Side-chain swaps in an antibody Fv against a Burkholderiales monooxygenase

The site on this antibiotic biosynthesis monooxygenase from Burkholderiales posed a mixed chemical problem. Arginines and asparagines lay among prolines, leucines and aromatic rings, so a binder had to cover nonpolar surface without stranding polar groups. The structures and binding effects described here, however plausible, were computed rather than measured.

Target sequence: MIFEIADLRVEAQHVSEFESVVAAAARDYIAKAGGYLRHRILRGVESPNRFVLVIEWGTIEDHTVGFRNSPAYLEWRNRVGPFFASAPLVEHFSVVE

Starting Fv: VH: QVQLQESGPGLVKPSETLSLTCTVSGFSLSKNWLHWVRQAPGKGLEWLGVILLKGRTFYNTPFTSRLTISVDTSKNQFSLKLSSVTAADTAVYYCARTKNWGIDHWGQGTLVTVSS VL: EIVLTQSPDFQSVTPKEKVTITCRASQSISDELHWYQQKPDQSPKLLIKHASSLESGIPSRFSGSGSGTDFTLTINSLEAEDAATYYCQQDGAFPYTFGQGTKLEIK

Computed backbone of the complex, before any changes:
């Protein structure tokens, strides 16, 4: 099991719309991907234009190969990509505790 | 077999509109992002813009007022129009596509010269 | 706008040598960096996607590495056919941008 952390920055004028957009896109495309386990979407309290996606995958390759090579990946980018103020920071983490 | 082919006039007069068409085969226009990229003689690659699924467009900053990208799915074509051209718009123009990520297929390119 | 700066601009190389080309992004783009090869009078060809994934049909002497701001394209044993201009490109945020290019010539 691997965690993906995606740190997304959105223009201030689009933050309200992005809450519903990103939630729907995650359900429609990420949550239906092979190897997906669960996710949560967090909005920054100190940084209200910041969203953090926490996604659990069976393996890192379920994300980096399986999802990224699927039609759902382009659909995901199509829905959320237009909102990004800067490039997302995406990293993978294993559990320590 | 994925193919993209640019067509259009090779010579355009200053202040006029440059118009190019990309004819595709081997993939669906409606399931791919469709790009235009250009390269001035002896220079590097310059991304012009993209048309996304369902027709939303994004243009590189210098071109936002002059560039239009459009799709005609019935003809398997997408097009570029660049208004008010100058000699600085002389370049090889490529159409290209993204299936998932990266720009994975490119046309052969067509040279457009802007000259009176 | 995310600026990509390649190094070197030009390199004259000997066959069989290991060649390293770098690309530095003006801000973090995670692994959203792709490499293209353009031979003279040809269109660009995708070599490496997502920093390190080799595109189908590309020889295994090509490899990519890096994440964040610093990326490297490596050609492990250069062949004469690898004489070309190489470009990095980011698709992390609009507008998409290319590096200025690195030209490799064979001695």
């Amino acid at each position: 099991m691997i965690f993906e952390i995606a740190d997304l920055r959105v223009e201030a004028q689009h933050v309200s719309e992005f809450e519903s957009v990103v939630a729907a896109a995650a359900r429609d495309y990420i949550a239906k991907a092979g190897g997906y386990l669960r996710h949560r979407i967090l909005r920054g309290v100190e940084s209200p234009n910041r969203f953090v996606l926490v996604i659990e995958w069976g393996t890192i390759e379920d994300h980096t190969v399986g999802f990224r090579n699927s039609p759902a990946y382009l659909e995901w980018r199509n829905r959320v990509g237009p909102f990004f103020a800067s490039a997302p920071l995406v990293e993978h983490f294993s559990v320590v505790e | 077999q994925v193919q993209l082919q640019e067509s259009g006039p090779g010579l355009v007069k200053p202040s006029e509109t440059l118009s190019l068409t990309c004819t595709v085969s081997g993939f669906s226009l409606s399931k791919n992002w469709l790009h235009w990229v250009r390269q001035a003689p002896g220079k590097g690659l310059e991304w012009l813009g993209v048309i996304l699924l369902k027709g939303r467009t994004f243009y590189n900053t210098p071109f936002t007022s002059r560039l239009t990208i459009s799709v005609d799915t019935s003809k398997n074509q997408f097009s570029l129009k660049l208004s008010s051209v100058t000699a600085a718009d002389t370049a090889v123009y490529y159409c290209a596509r993204t299936k998932n990520w990266g720009i994975d297929h490119w046309g052969q390119g067509t040279l457009v010269t802007v000259s009176s | 706008e995310i600026v990509l700066t390649q190094s070197p601009d030009f390199q004259s190389v000997t066959p069989k040598e290991k060649v390293t080309i770098t690309c530095r992004a003006s801000q973090s783009i995670s692994d959203e960096l792709h490499w293209y090869q353009q031979k003279p009078d040809q269109s660009p060809k995708l070599l490496i996607k997502h920093a390190s994934s080799l595109e189908s049909g590309i020889p295994s002497r090509f490899s990519g590495s890096g994440s964040g701001t610093d990326f490297t394209l490596t050609i492990n044993s250069l062949e004469a056919e690898d004489a070309a201009t190489y470009y990095c490109q980011q698709d992390g945020a609009f507008p998409y941008t290319f590096g200025q290019g690195t030209k490799l010539e064979i001695k």

Residues were numbered sequentially along each chain, without an antibody numbering scheme. The site comprised a mostly helical stretch from target R68 to P82, then a loop and strand from F84 to V90. Each variant was made from, and compared with, the current lead, meaning the best design so far.

1. Variant: E to F at light-chain position 32; predicted classification: strongly affinity-enhancing. This CDR-L1 glutamate had only grazed target R68 and Y73, whereas phenylalanine rested against target P88 and V90. Those nonpolar side chains probably suited a ring better than a carboxylate, which is costly to remove from water. The variant became the current lead.

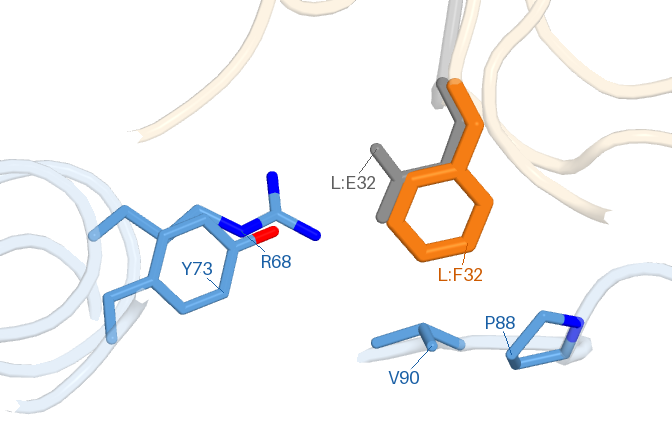
E to F at light-chain position 32, with the old side chain gray, the new one orange, and target R68, Y73, P88 and V90 blue. Here and below, any dashes link polar atoms that lie close in one sampled model; the description keeps to bonds found in a majority of the models.

2. Taken on its own, Y to L at light-chain position 96 appeared to disfavor modelled binding. The CDR-L3 tyrosine had hydrogen-bonded to target R77, while leucine found no lasting contact. Its shorter reach and lack of a hydroxyl plausibly explained the loss, and tyrosine stayed.

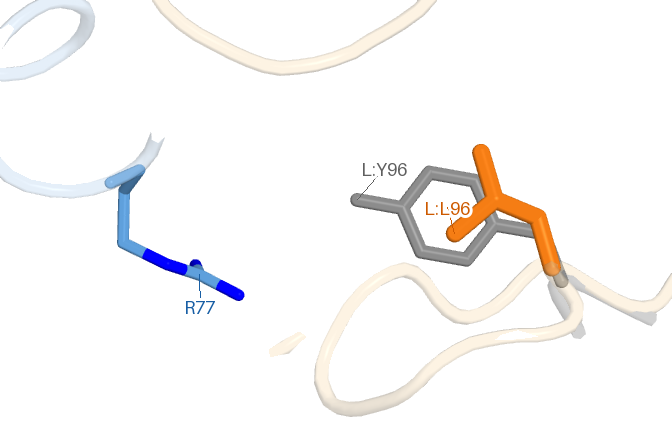
Y to L at light-chain position 32's neighboring loop, CDR-L3, at position 96, with target R77.

3. In a word, the prediction for H to F at light-chain position 50 was better. Both CDR-L2 rings lay against target R68 and Y73, though phenylalanine gave up histidine's hydrogen bond to Y73. Elsewhere, heavy-chain W101 gained packing against target L74 and R77, and light-chain K49 gained a hydrogen bond to target N69. Heavy-chain N100 lost hydrogen bonds to target S70 and R77, as did heavy-chain W101 to the target R68 backbone. The new contacts apparently outweighed those losses. The current lead now carried light-chain F32 and F50.

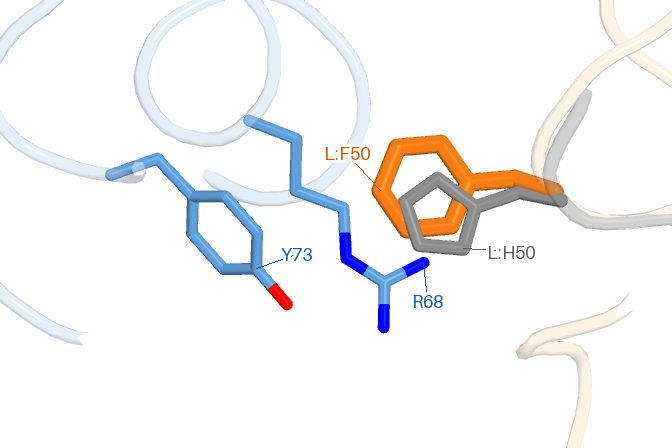
H to F at light-chain position 50, with target R68 and Y73.

4. Relative to the current lead, R to W at heavy-chain position 56 made the predicted interaction much weaker. The CDR-H2 arginine had leaned on target P82. A rigid indole may not have fitted where a flexible chain did, but the variant could not be placed reliably, leaving no contacts to confirm this. Arginine was retained.

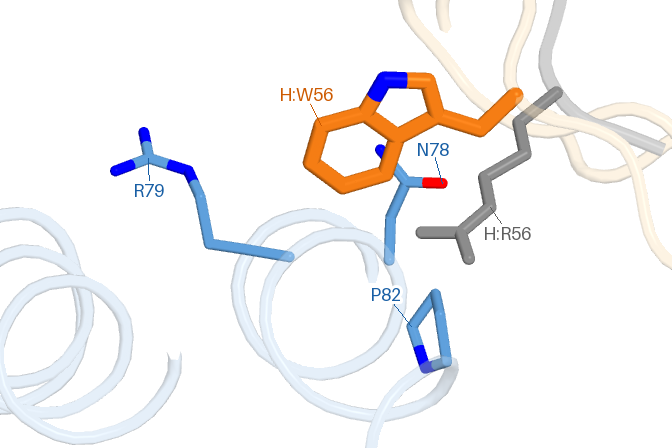
R to W at heavy-chain position 56, with target N78, R79 and P82.

5. With A to L at light-chain position 93, engagement with the target was expected to be roughly preserved. The CDR-L3 alanine had touched target S86, and leucine spread across target F84, A85, S86 and A87. The contacts did not explain why wider coverage of this loop brought no clear gain. The swap was not carried forward.

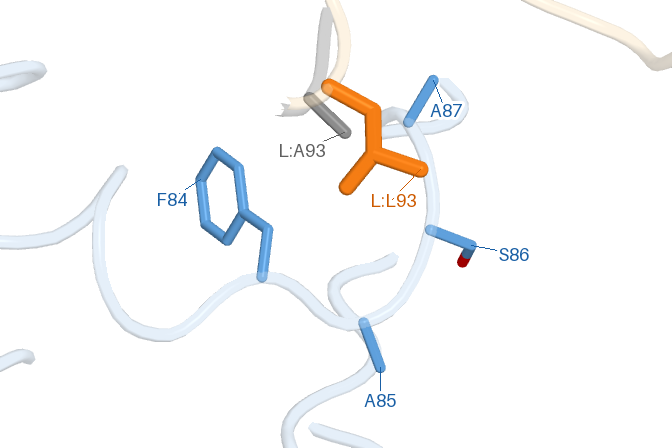
A to L at light-chain position 93, with target F84, A85, S86 and A87.

6. In the variant with L to Q at heavy-chain position 53, computed binding was much weaker than in the current lead. The CDR-H2 leucine had covered target L74, E75 and N78. Glutamine kept only the packing and backbone hydrogen bond with N78. Also lost were heavy-chain W33's hydrogen bond to target N78, heavy-chain W101's contact with target L74, and light-chain G92's backbone bond to target R77. A polar amide seemed a poor substitute on this helix face, and leucine stayed.

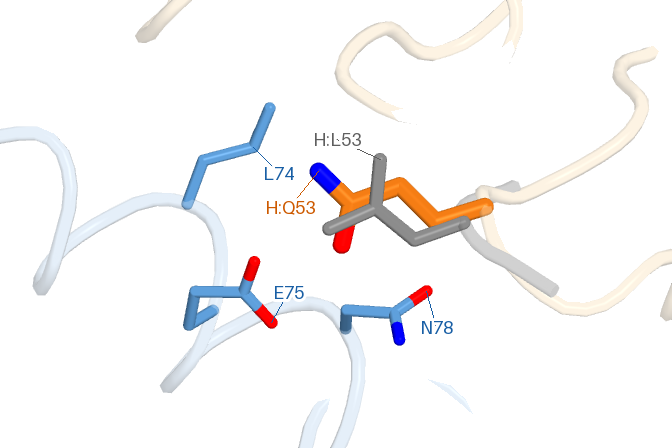
L to Q at heavy-chain position 53, with target L74, E75 and N78.

7. Variant: D to N at light-chain position 31; predicted classification: strongly affinity-reducing. The CDR-L1 aspartate had formed a salt bridge with target R68, and the variant gave no trustworthy bound structure. Because asparagine is similar in size but neutral, the missing charge was the likely cause. The swap was dropped.

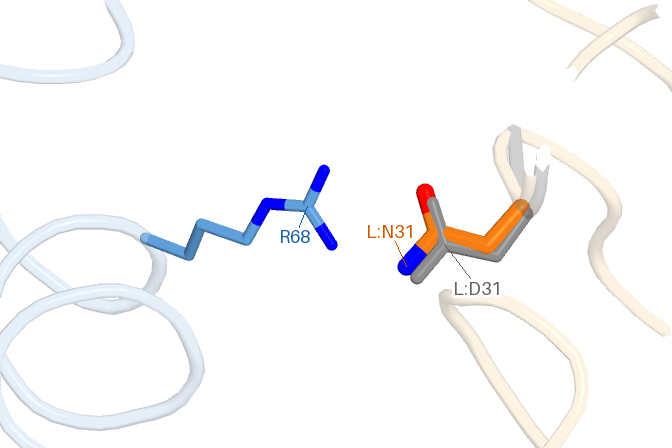
D to N at light-chain position 31, laid onto the current lead's pose, with target R68.

8. On its own, F to W at light-chain position 32 appeared to disfavor predicted binding. Phenylalanine had contacted target P88 and V90. Tryptophan kept P88, hydrogen-bonded to its backbone and reached target R68 and Y73, but let go of V90. The smaller ring's fit against V90 may have mattered more than the added contacts, and phenylalanine remained.

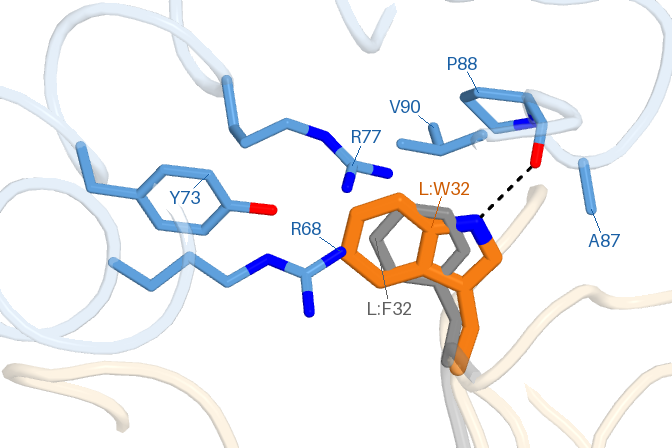
F to W at light-chain position 32, with target R68, Y73, R77, A87, P88 and V90.

9. Summed up briefly, the prediction for S to F at light-chain position 30 was far worse. The CDR-L1 serine had hydrogen-bonded to the target backbone at P88 and V90. Phenylalanine lacks that hydroxyl and might have crowded the backbone, although its placement was too uncertain to tell. Serine was kept.

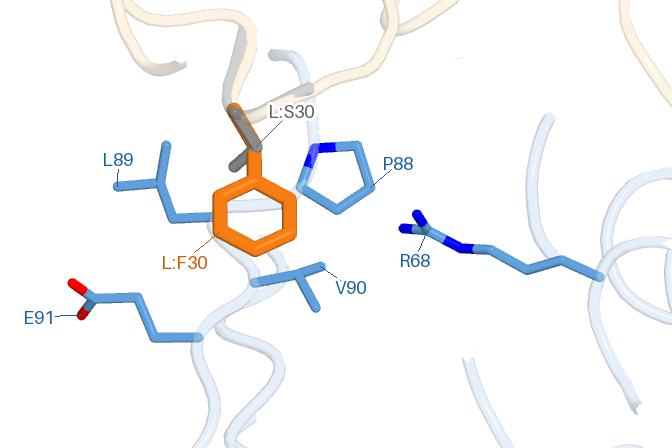
S to F at light-chain position 30, laid onto the current lead's pose, with target R68, P88, L89, V90 and E91.

10. Against the current lead, D to R at light-chain position 31 made the modelled interaction much weaker. Aspartate's salt bridge to target R68 was no longer possible, and no dependable complex emerged. Like charges may have repelled, but neutral asparagine had also fared badly, pointing to loss of the carboxylate as the shared problem. Aspartate stayed.

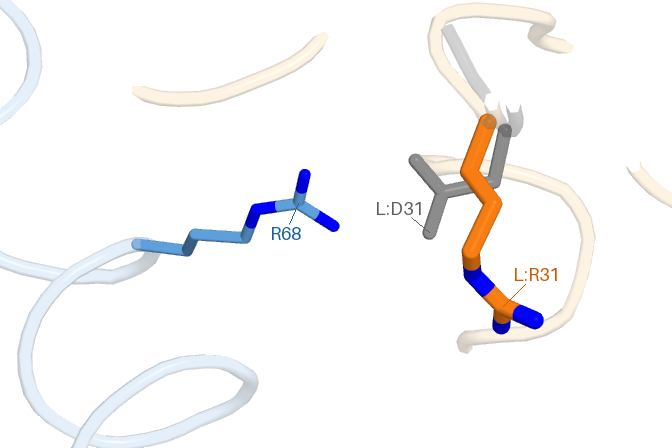
D to R at light-chain position 31, laid onto the current lead's pose, with target R68.

11. With N to L at heavy-chain position 100, engagement was expected to be severely impaired. Both side chains at this CDR-H3 position touched target N69. However, neighboring heavy-chain W101 lost its packing against target L74 and R77, and light-chain K49 lost its hydrogen bond to target N69. The damage seemed indirect, perhaps through a shift of the loop. Asparagine was retained.

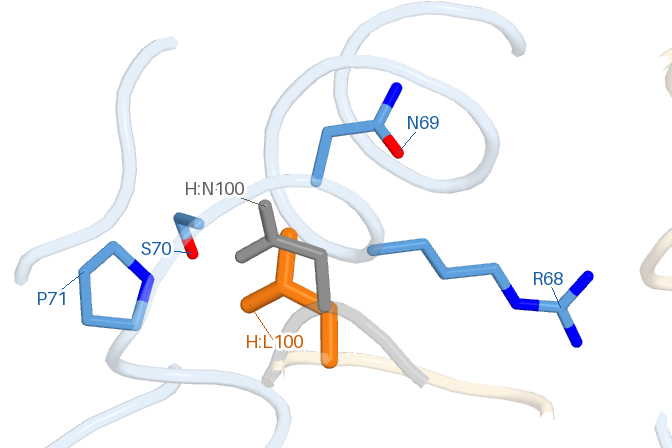
N to L at heavy-chain position 100, with target R68, N69, S70 and P71.

12. In the variant with L to P at heavy-chain position 52, predicted binding was far weaker than in the current lead. Leucine had merely brushed target N78 and P82, yet the variant had no well-defined binding mode. Proline restricts the backbone and removes an amide hydrogen, so it may have distorted CDR-H2. The swap was discarded.

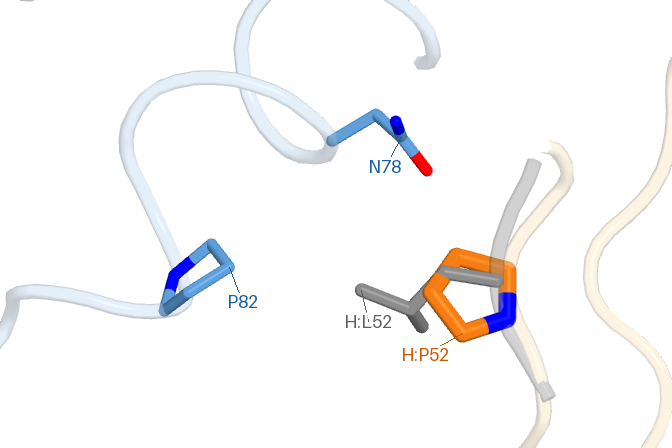
L to P at heavy-chain position 52, laid onto the current lead's pose, with target N78 and P82.

13. Variant: L to T at heavy-chain position 53; predicted classification: strongly affinity-reducing. Threonine touched and hydrogen-bonded to target N78 but lacked leucine's contacts with target L74 and E75. As with glutamine, holding N78 alone seemed insufficient. The current lead was unchanged.

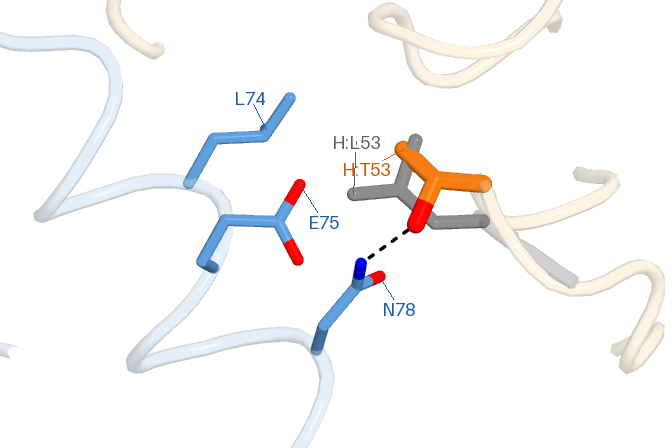
L to T at heavy-chain position 53, with target L74, E75 and N78.

14. Taken alone, L to E at heavy-chain position 53 appeared to strongly disfavor computed binding. Leucine had spanned target L74, E75 and N78, whereas the glutamate variant could not be positioned with confidence. Repulsion from E75 may have contributed, but the losses with glutamine and threonine suggested a broader need for nonpolar packing. Leucine again stayed.

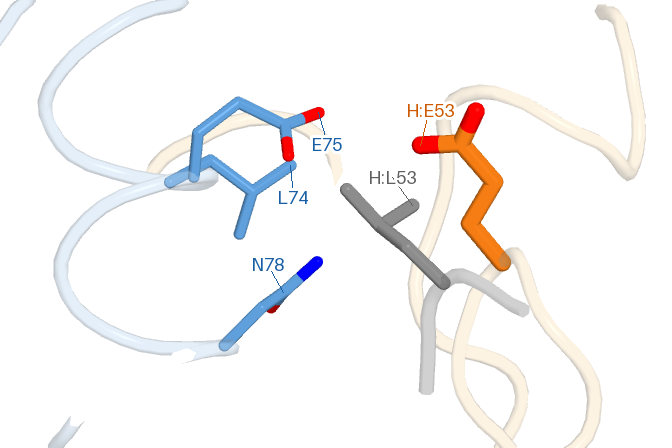
L to E at heavy-chain position 53, with target L74, E75 and N78.

15. In short, the prediction for W to K at heavy-chain position 33 was far worse. The CDR-H1 tryptophan had lain across target L74, R77 and N78 while hydrogen-bonding to N78. Lysine yielded no reliable arrangement, plausibly because it removed a broad ring and brought positive charge near R77. Tryptophan was kept.

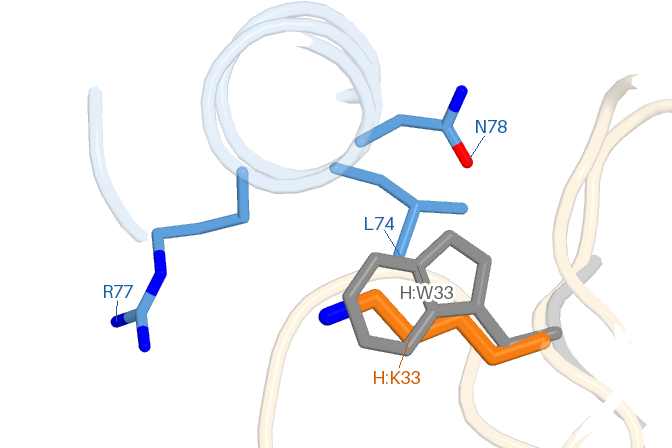
W to K at heavy-chain position 33, laid onto the current lead's pose, with target L74, R77 and N78.

The best design overall was variant 3, combining E to F at light-chain position 32 with H to F at light-chain position 50. It ranked far above the start in predicted binding, and its interface was modelled with confidence.

Final Fv: VH: QVQLQESGPGLVKPSETLSLTCTVSGFSLSKNWLHWVRQAPGKGLEWLGVILLKGRTFYNTPFTSRLTISVDTSKNQFSLKLSSVTAADTAVYYCARTKNWGIDHWGQGTLVTVSS VL: EIVLTQSPDFQSVTPKEKVTITCRASQSISDFLHWYQQKPDQSPKLLIKFASSLESGIPSRFSGSGSGTDFTLTINSLEAEDAATYYCQQDGAFPYTFGQGTKLEIK

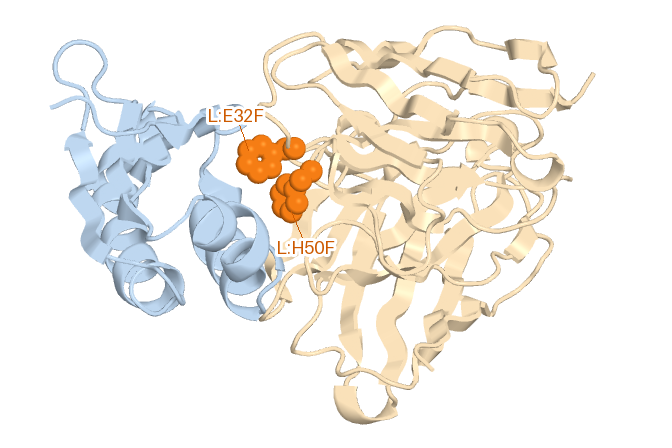
The whole final complex, with the target pale blue, the binder pale orange, and side chains that differ from the start as orange spheres.

On the light chain, the predictions favored phenylalanine at position 32 against target P88 and V90, and at position 50 against target R68 and Y73. They also favored a negative charge at position 31 for target R68 and a small hydrogen-bonding side chain at position 30 for the target backbone. Light-chain Y96 was preferred to leucine, although in the final model the hydrogen bonds to target R77 came from the backbones of light-chain D91 and G92.

On the heavy chain, the favored design covered the target helix around L74, R77 and N78 with the large nonpolar side chains of W33, L53 and W101. It kept heavy-chain R56 against target P82 and heavy-chain N100 against target N69. The predictions argued against polar replacements at heavy-chain position 53, lysine at 33, proline at 52, tryptophan at 56 and leucine at 100. They also gave no reason to add bulk for its own sake: tryptophan at light-chain position 32 and leucine at light-chain position 93 touched more of the target without improving predicted binding.